Interviewer: The target is a clan AA aspartic protease from an unclassified Chamaesiphon, possibly just one domain of it.

Target sequence: MTMFGRVNRSREAILKLVILGDENLKVAVDAVIDTGFNGDLILPLETISELGLKIQGYQKAILGDGTISQFQVYAATVIWDGARKLVEVNAATSGALIGMGLLEGYKLEVDSIPDGVVTIGVLEL

Starting nanobody, numbered sequentially: QVQLVESGGGLVQVGGSLRLSCVVSGSVLDFQLIGWYRQAPGKRREMVADIYGNGDIDYAGSVKGRFTISRDNAKKTSYLQMNNVKPEDTGVYYCRLFGFDDYWGQGTQVTVSS

Backbone model:
């Protein structure tokens, strides 16, 4: 099937993404499609807390000053291509981002104008 | 421009059956999720049943085994078959379509009487 989104006034390709929380909670967020992000999904920590997302594990990264930091990684179930899909979530202070991890196997088309159509469909080879 | 219209509500006796319909009109680009929700007076709106774009179905525990959600894509219609109804099933029933955007119907009243 095809998923549809739009380009906003800030020149961002936006897809409205539903995330499943506890007790049948469903929260829709506007997520920016970011092909420079190789993970699945970034959410603001506030959204992670509101949804009650579970910690999946930790990752270590070497920062610019050479120190090692540990970052929590969460799991969430989203509605993707009409199906429930378990994805990895990284926390950030920015807004929600959809990365190349979620886009794997899909063709992204963007009409790059204000209010332009964004389409995501299964990649047919 | 997308509109959802529920119908089929009314008065039904305890243990009886009722079939609700939700007709979607307008230009709909995708169907990621169709859901039925209900709200009793003084209570929060709660999920009753969901049918996903791939055909997967979820039910609230309180209705599982008694209610059946379905869809007819040719008619752009979702159905909620309510069997063996109970007094706690009384409320306003809403359909929800999530896809390009999040759309809600205006609701249809179901009243279960003894």
């Amino acid at each position: 099937m095809t998923m549809f989104g739009r380009v906003n006034r800030s020149r961002e390709a936006i897809l409205k993404l539903v995330i499943l929380g506890d007790e049948n909670l469903k929260v829709a967020v506007d997520a920016v499609i970011d092909t420079g992000f190789n993970g699945d999904l970034i959410l603001p920590l506030e959204t992670i807390s509101e949804l009650g997302l579970k910690i999946q594990g930790y990752q270590k990264a070497i920062l610019g000053d050479g120190t090692i930091s540990q970052f929590q990684v969460y799991a969430a179930t989203v509605i993707w291509d009409g199906a429930r899909k378990l994805v990895e979530v990284n926390a950030a202070t920015s807004g929600a981002l959809i990365g190349m991890g979620l886009l794997e196997g899909y063709k992204l088309e963007v009409d790059s104008i204000p209010d332009g159509v964004v389409t995501i469909g299964v990649l047919e080879l | 421009q997308v509109q959802l219209v529920e119908s089929g509500g009314g008065l039904v006796q305890v243990g009886g059956s009722l079939r609700l319909s939700c007709v979607v009109s307008g230009s709909v680009l995708d169907f990621q999720l169709i859901g039925w929700y209900r709200q009793a007076p003084g209570k929060r709106r709660e999920m009753v049943a969901d049918i996903y774009g791939n055909g997967d179905i979820d039910y609230a525990g309180s209705v599982k085994g008694r209610f059946t959600i379905s869809r007819d894509n040719a008619k752009k219609t979702s159905y909620l078959q309510m069997n063996n109804v109970k007094p706690e099933d009384t409320g306003v029933y809403y359909c929800r379509l999530f896809g390009f955007d999040d759309y809600w119907g205006q609701g249809t009243q179901v009243t279960v009487s003894s």

Designer: All structures and binding effects here are computed, and experiments would be needed to confirm them.

Interviewer: What happens with Q32G+R96K in the binder?

Designer: In CDR1, Q32 rests against target I79 and G82 and hydrogen-bonds to the G82 backbone. R96, in CDR3, grazes target K26. The variant is far inferior by the score, so the starting design remains our template. G32 only brushes target M1, K96 makes no lasting contact, and binder D30 loses hold of target F4. Losing the glutamine's bond may matter, but the two swaps can't be separated.

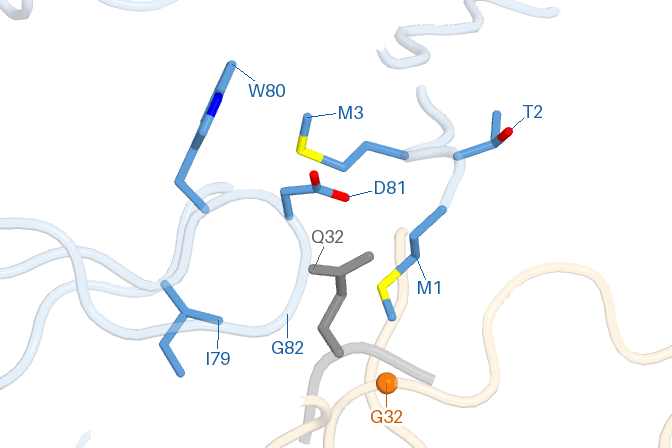
Q32G near target M1, I79 and G82, with the old side chain gray, the new one orange and target residues blue. In every panel, a dashed line is a polar contact in that particular model; the text counts only contacts that most of the models share.

Interviewer: And D101S, in CDR3?

Designer: D101 lightly touches target K16. By the score, serine is inferior. It finds no stable partner, and binder F98 also slips off K16. A negative charge near that lysine may help position the loop.

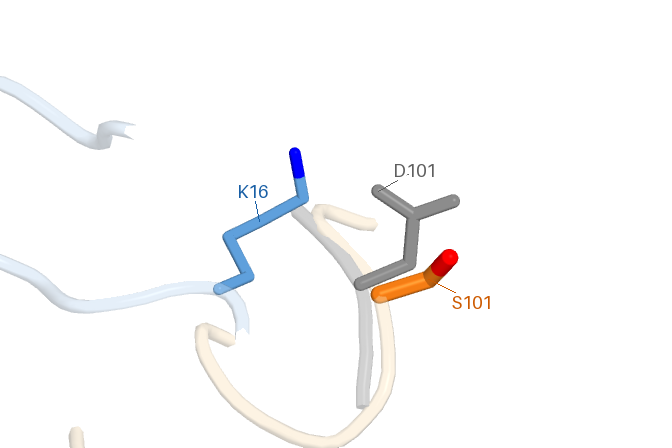
D101S beside target K16.

Interviewer: What does D30F do in CDR1?

Designer: D30 lies against target F4 and hydrogen-bonds to its backbone. This variant is inferior by the score. The new ring makes no consistent contact, so it apparently adds bulk where the target offers it no place to settle.

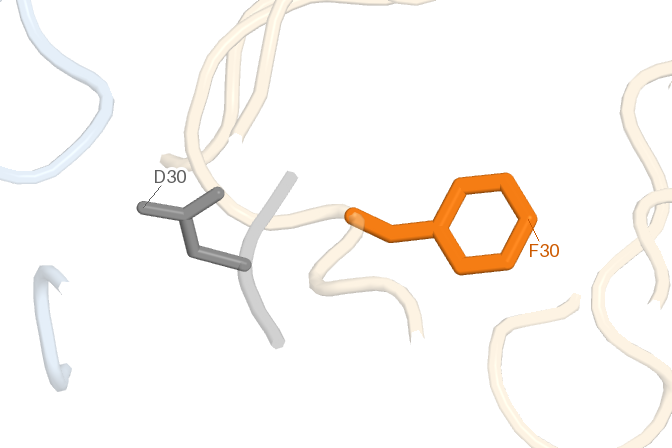
D30F, with the old binder overlaid on the new pose and no target residue near enough to draw.

Interviewer: How about Y52W in CDR2?

Designer: Y52 sits against target I79 and R84. Tryptophan is far inferior by the score, and the binder has no reliably predicted placement. I can't read contacts from that, though the larger ring may not fit between those residues.

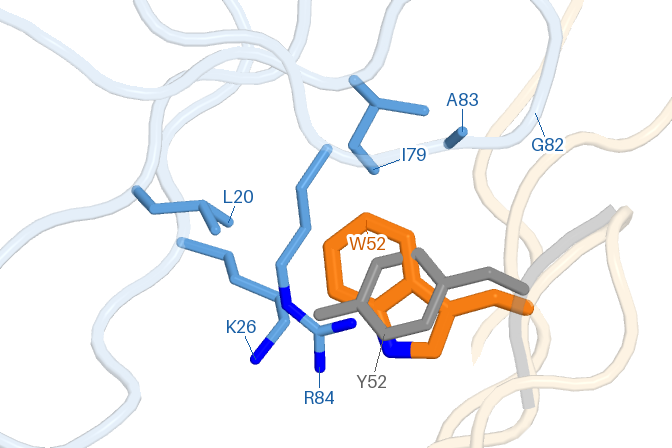
Y52W among target K26, I79 and R84.

Interviewer: What comes of F100V in CDR3?

Designer: F100 covers target F4 and G5. The score rates the swap inferior. Valine just skims target F4 and K16, while binder F98 trades K16 for K26. Valine seems to give up the ring's contact without supplying anything useful in return.

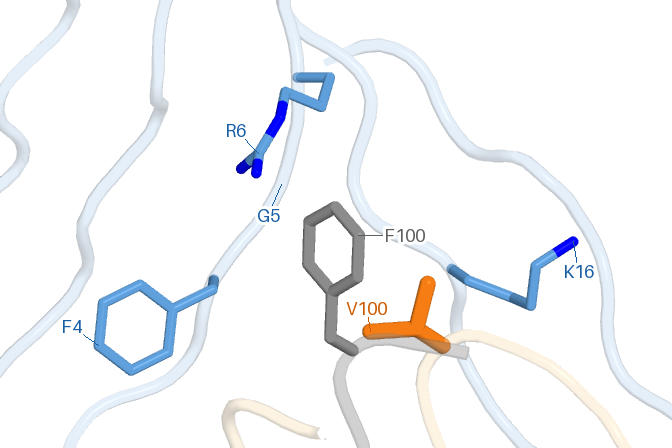
F100V near target F4, G5 and K16.

Interviewer: And L29V in CDR1?

Designer: L29 also leans on target F4. The result is inferior by the score. Valine hardly reaches the ring, and binder N54 and F98 lose some packing. Leucine's extra length probably matters for this hydrophobic contact.

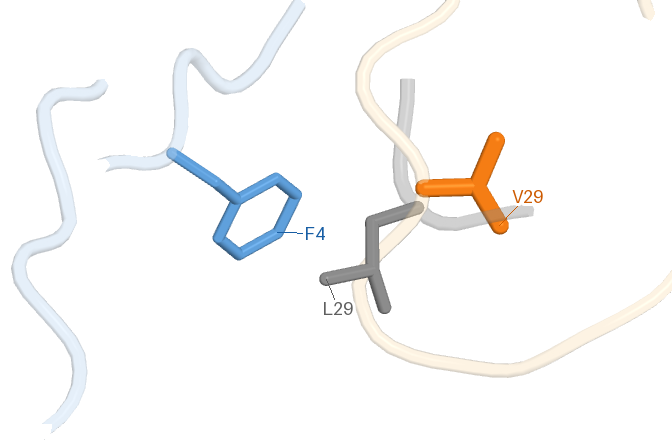
L29V beside target F4.

Interviewer: What about Q32N?

Designer: Q32, again, touches target I79 and bonds to the G82 backbone. By the score, asparagine is far inferior. It still touches G82, but loses the hydrogen bond and the I79 contact. The amide is the same on a side chain one carbon shorter, so reach seems essential, which also fits the glycine variant.

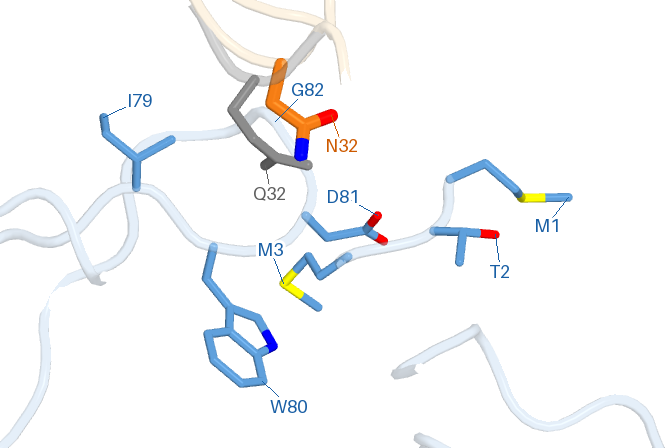
Q32N near target I79, D81 and G82.

Interviewer: How does D50N fare in CDR2?

Designer: D50 forms a salt bridge with target K26. The variant comes out far inferior by the score, with no trustworthy binding arrangement. Asparagine keeps nearly the same shape but is neutral, which suggests that the charge itself anchors the binder.

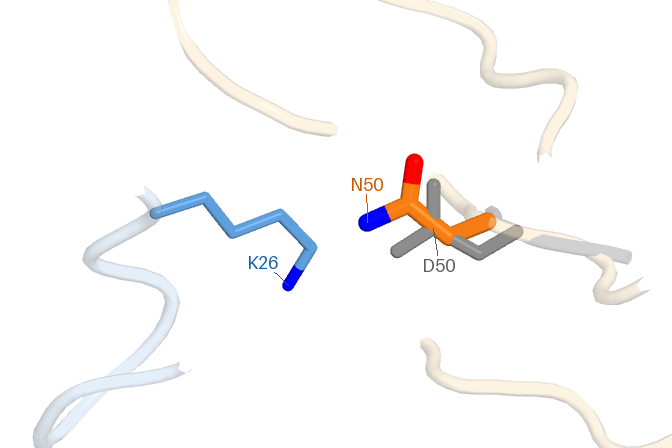
D50N beside target K26.

Interviewer: What happens with F31M+F100D?

Designer: F31, in CDR1, grazes target M1, and F100 covers target F4 and G5. The pair is superior by the score and becomes the template. M31 still grazes M1, and D100 only brushes target F4 and K16, so the contacts don't explain the gain. Aspartate might suit the nearby positive K16 and R6 in a way valine can't, but neither swap can take the credit alone.

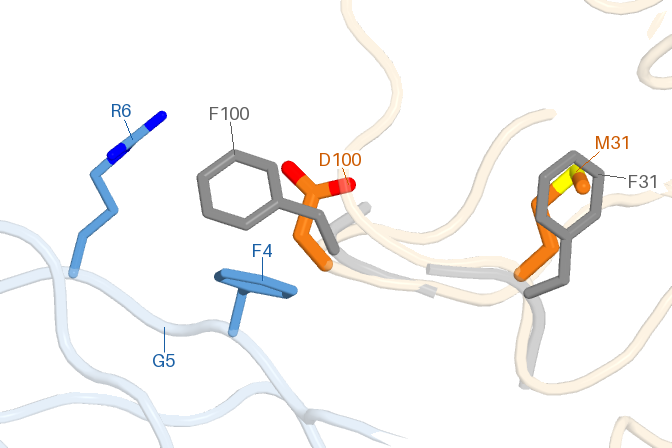
F31M+F100D, with target F4, G5 and R6.

Interviewer: And D30G on that template?

Designer: D30 has its contact and backbone hydrogen bond with target F4. Glycine proves superior by the score, so it is carried forward too. G30 only skims target T2 and F4, showing that the bond is dispensable in this model. Given the phenylalanine result, small size or backbone freedom may be what this position favors.

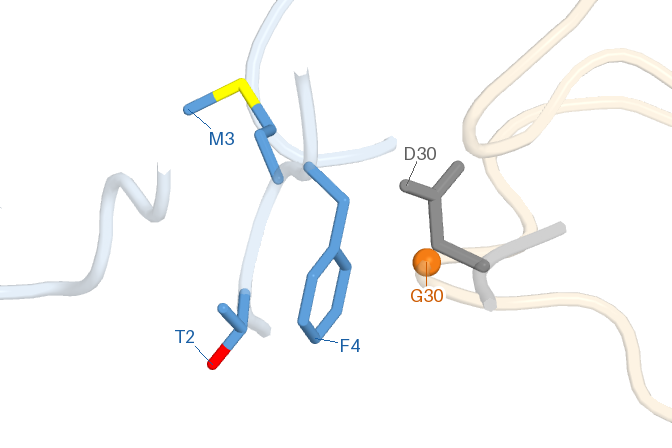
D30G near target T2, M3 and F4.

Interviewer: What does G53A do in CDR2?

Designer: G53 makes a backbone-to-backbone hydrogen bond with target G82. The score is essentially unchanged, and the template stays. Alanine keeps the bond and adds contact with target M1 and G82. The useful interaction probably belongs to the main chain, which both residues supply.

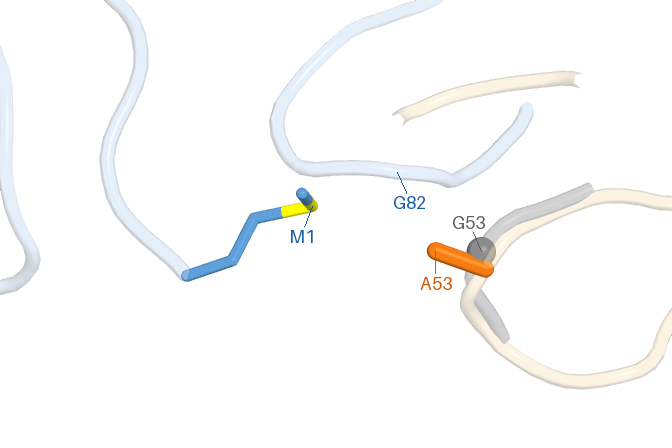
G53A beside target M1 and G82.

Interviewer: How about D56Y+D101Y?

Designer: In this template both aspartates form salt bridges, D56 in CDR2 with target R84, and D101 with target K16. Together the swaps are far inferior by the score. Y56 lies against R84 and hydrogen-bonds to it, while Y101 moves to target R6 and D115. Binder Q32 also loses its bonds to the target backbone at D81 and G82. The new contacts apparently can't replace those bonds and the original charge pairs, though I can't divide the blame.

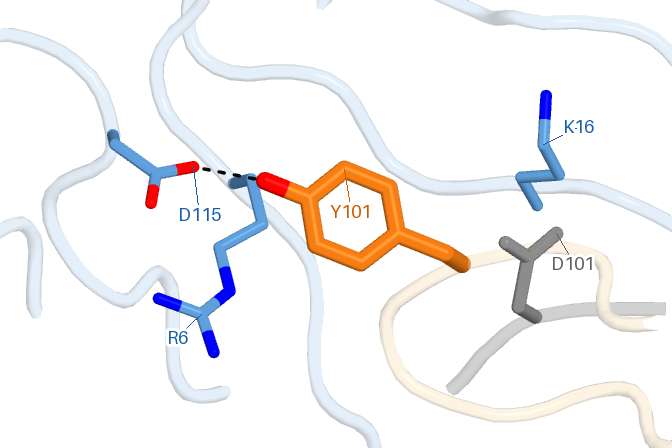
D101Y near target R6, K16 and D115.

Interviewer: And R96I?

Designer: R96 now hydrogen-bonds to the backbone of target K26. On the score, isoleucine is far inferior. It makes no lasting contact, and binder F98 comes away from target K16, L17 and V18. Arginine may hold CDR3 against that strand, a role that the lysine in the earlier pair doesn't appear to fill either.

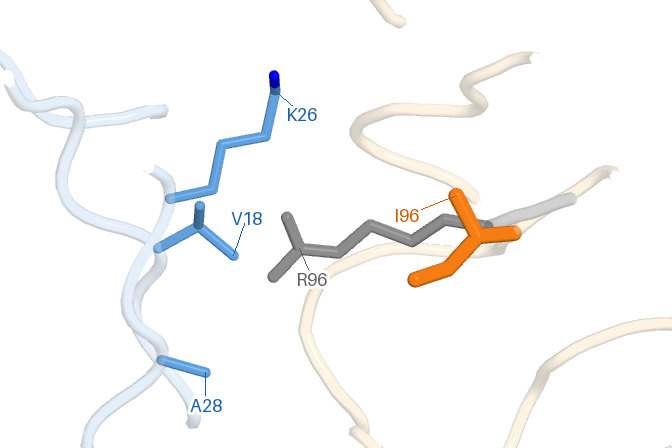
R96I near target V18, K26 and A28.

Interviewer: What comes of G53H+D58Q, both in CDR2?

Designer: G53 has its backbone bond to target G82, and D58 forms salt bridges with target K26 and R84. This variant is about level with the template by the score and isn't adopted. H53 keeps the bond and touches target M1, while Q58 hydrogen-bonds to target N24 and K26. The charge at 58 looks replaceable, perhaps because D50 and D56 already pair with those basic residues, although the two swaps could offset each other.

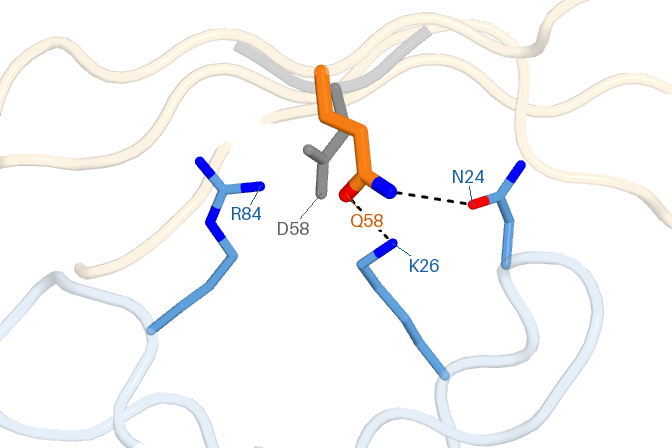
D58Q among target N24, K26 and R84.

Interviewer: What about Y52W+R96I?

Designer: Y52 rests on target I79 and R84 and now hydrogen-bonds to K26, whose backbone R96 holds. The combination is far inferior by the score, and no dependable placement emerges. Each swap is costly alone, and neither appears to compensate for the other.

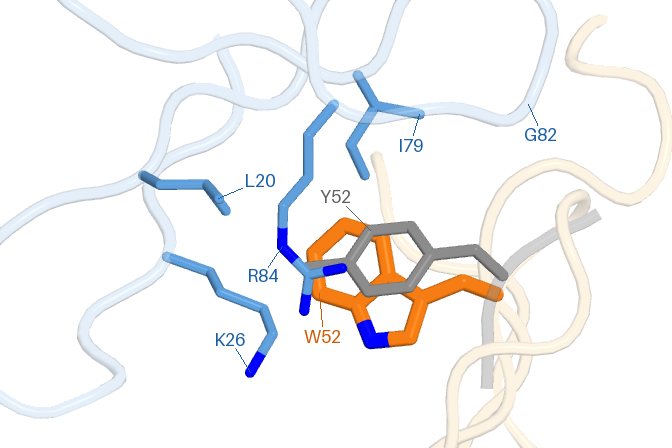
Y52W near target K26, I79 and R84.

Interviewer: And G99A in CDR3?

Designer: G99 has no consistent contact with the target. The score ranks alanine superior, making this the new template. A99 has no steady partner either, but binder Q32, R44 and Y52 gain contact with target M3, L25 and A83, respectively. Alanine may restrain the loop in a helpful shape, though its own contacts offer no explanation.

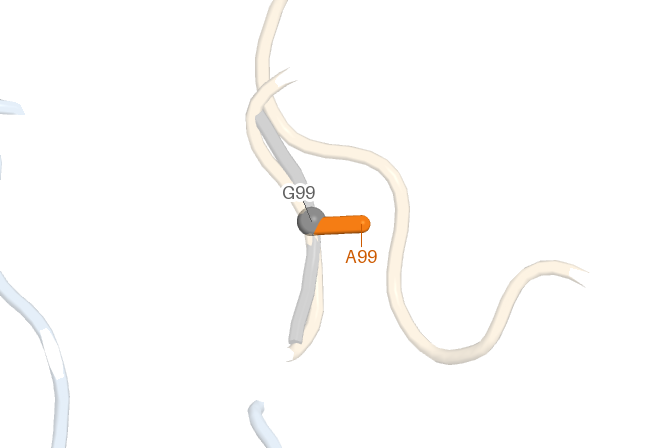
G99A, with no target residue close enough to draw.

Interviewer: Which design is best overall?

Designer: That one, which carries D30G+F31M+G99A+F100D. It is far superior to the start by the score, and its interface is predicted with confidence.

Final sequence: QVQLVESGGGLVQVGGSLRLSCVVSGSVLGMQLIGWYRQAPGKRREMVADIYGNGDIDYAGSVKGRFTISRDNAKKTSYLQMNNVKPEDTGVYYCRLFADDDYWGQGTQVTVSS

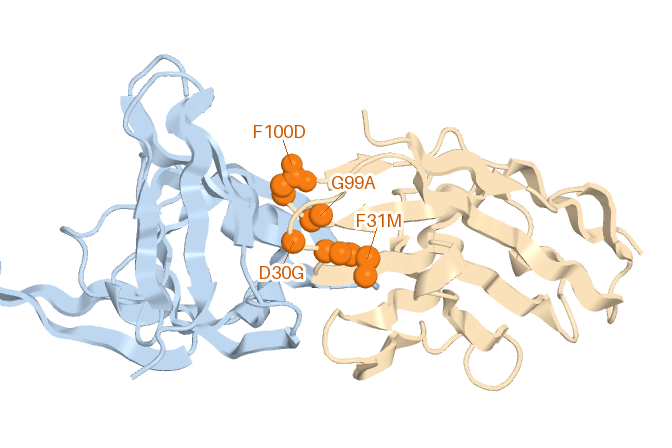
The final complex, with the target pale blue, the binder pale orange and the changed side chains as orange spheres.

Interviewer: So what does this target want from a binder?

Designer: The predictions favor acidic side chains facing its basic ones: binder D50 at target K26, D56 at R84 and D101 at K16. The evidence is clearest for D50, while position 58 seems able to take a neutral polar residue.

They also favor side chains of the right reach. Binder Q32 bonds to the target backbone at D81 and G82, R96 bonds to the K26 backbone, and Y52 fits against I79 and R84. Hydrophobic contact comes from binder L29 on target F4 and binder F98 along target K16 to V18. Binder positions 53 and 54 grip target G82 through their backbones, and 53 tolerates larger residues.

Around those anchors, the predictions prefer glycine at binder position 30, alanine at 99, and M31 together with D100, none of which makes much direct contact. They argue against neutralizing D50 or D101, shortening L29 or Q32, replacing R96, putting valine at 100, or adding aromatic bulk at 30 or 52.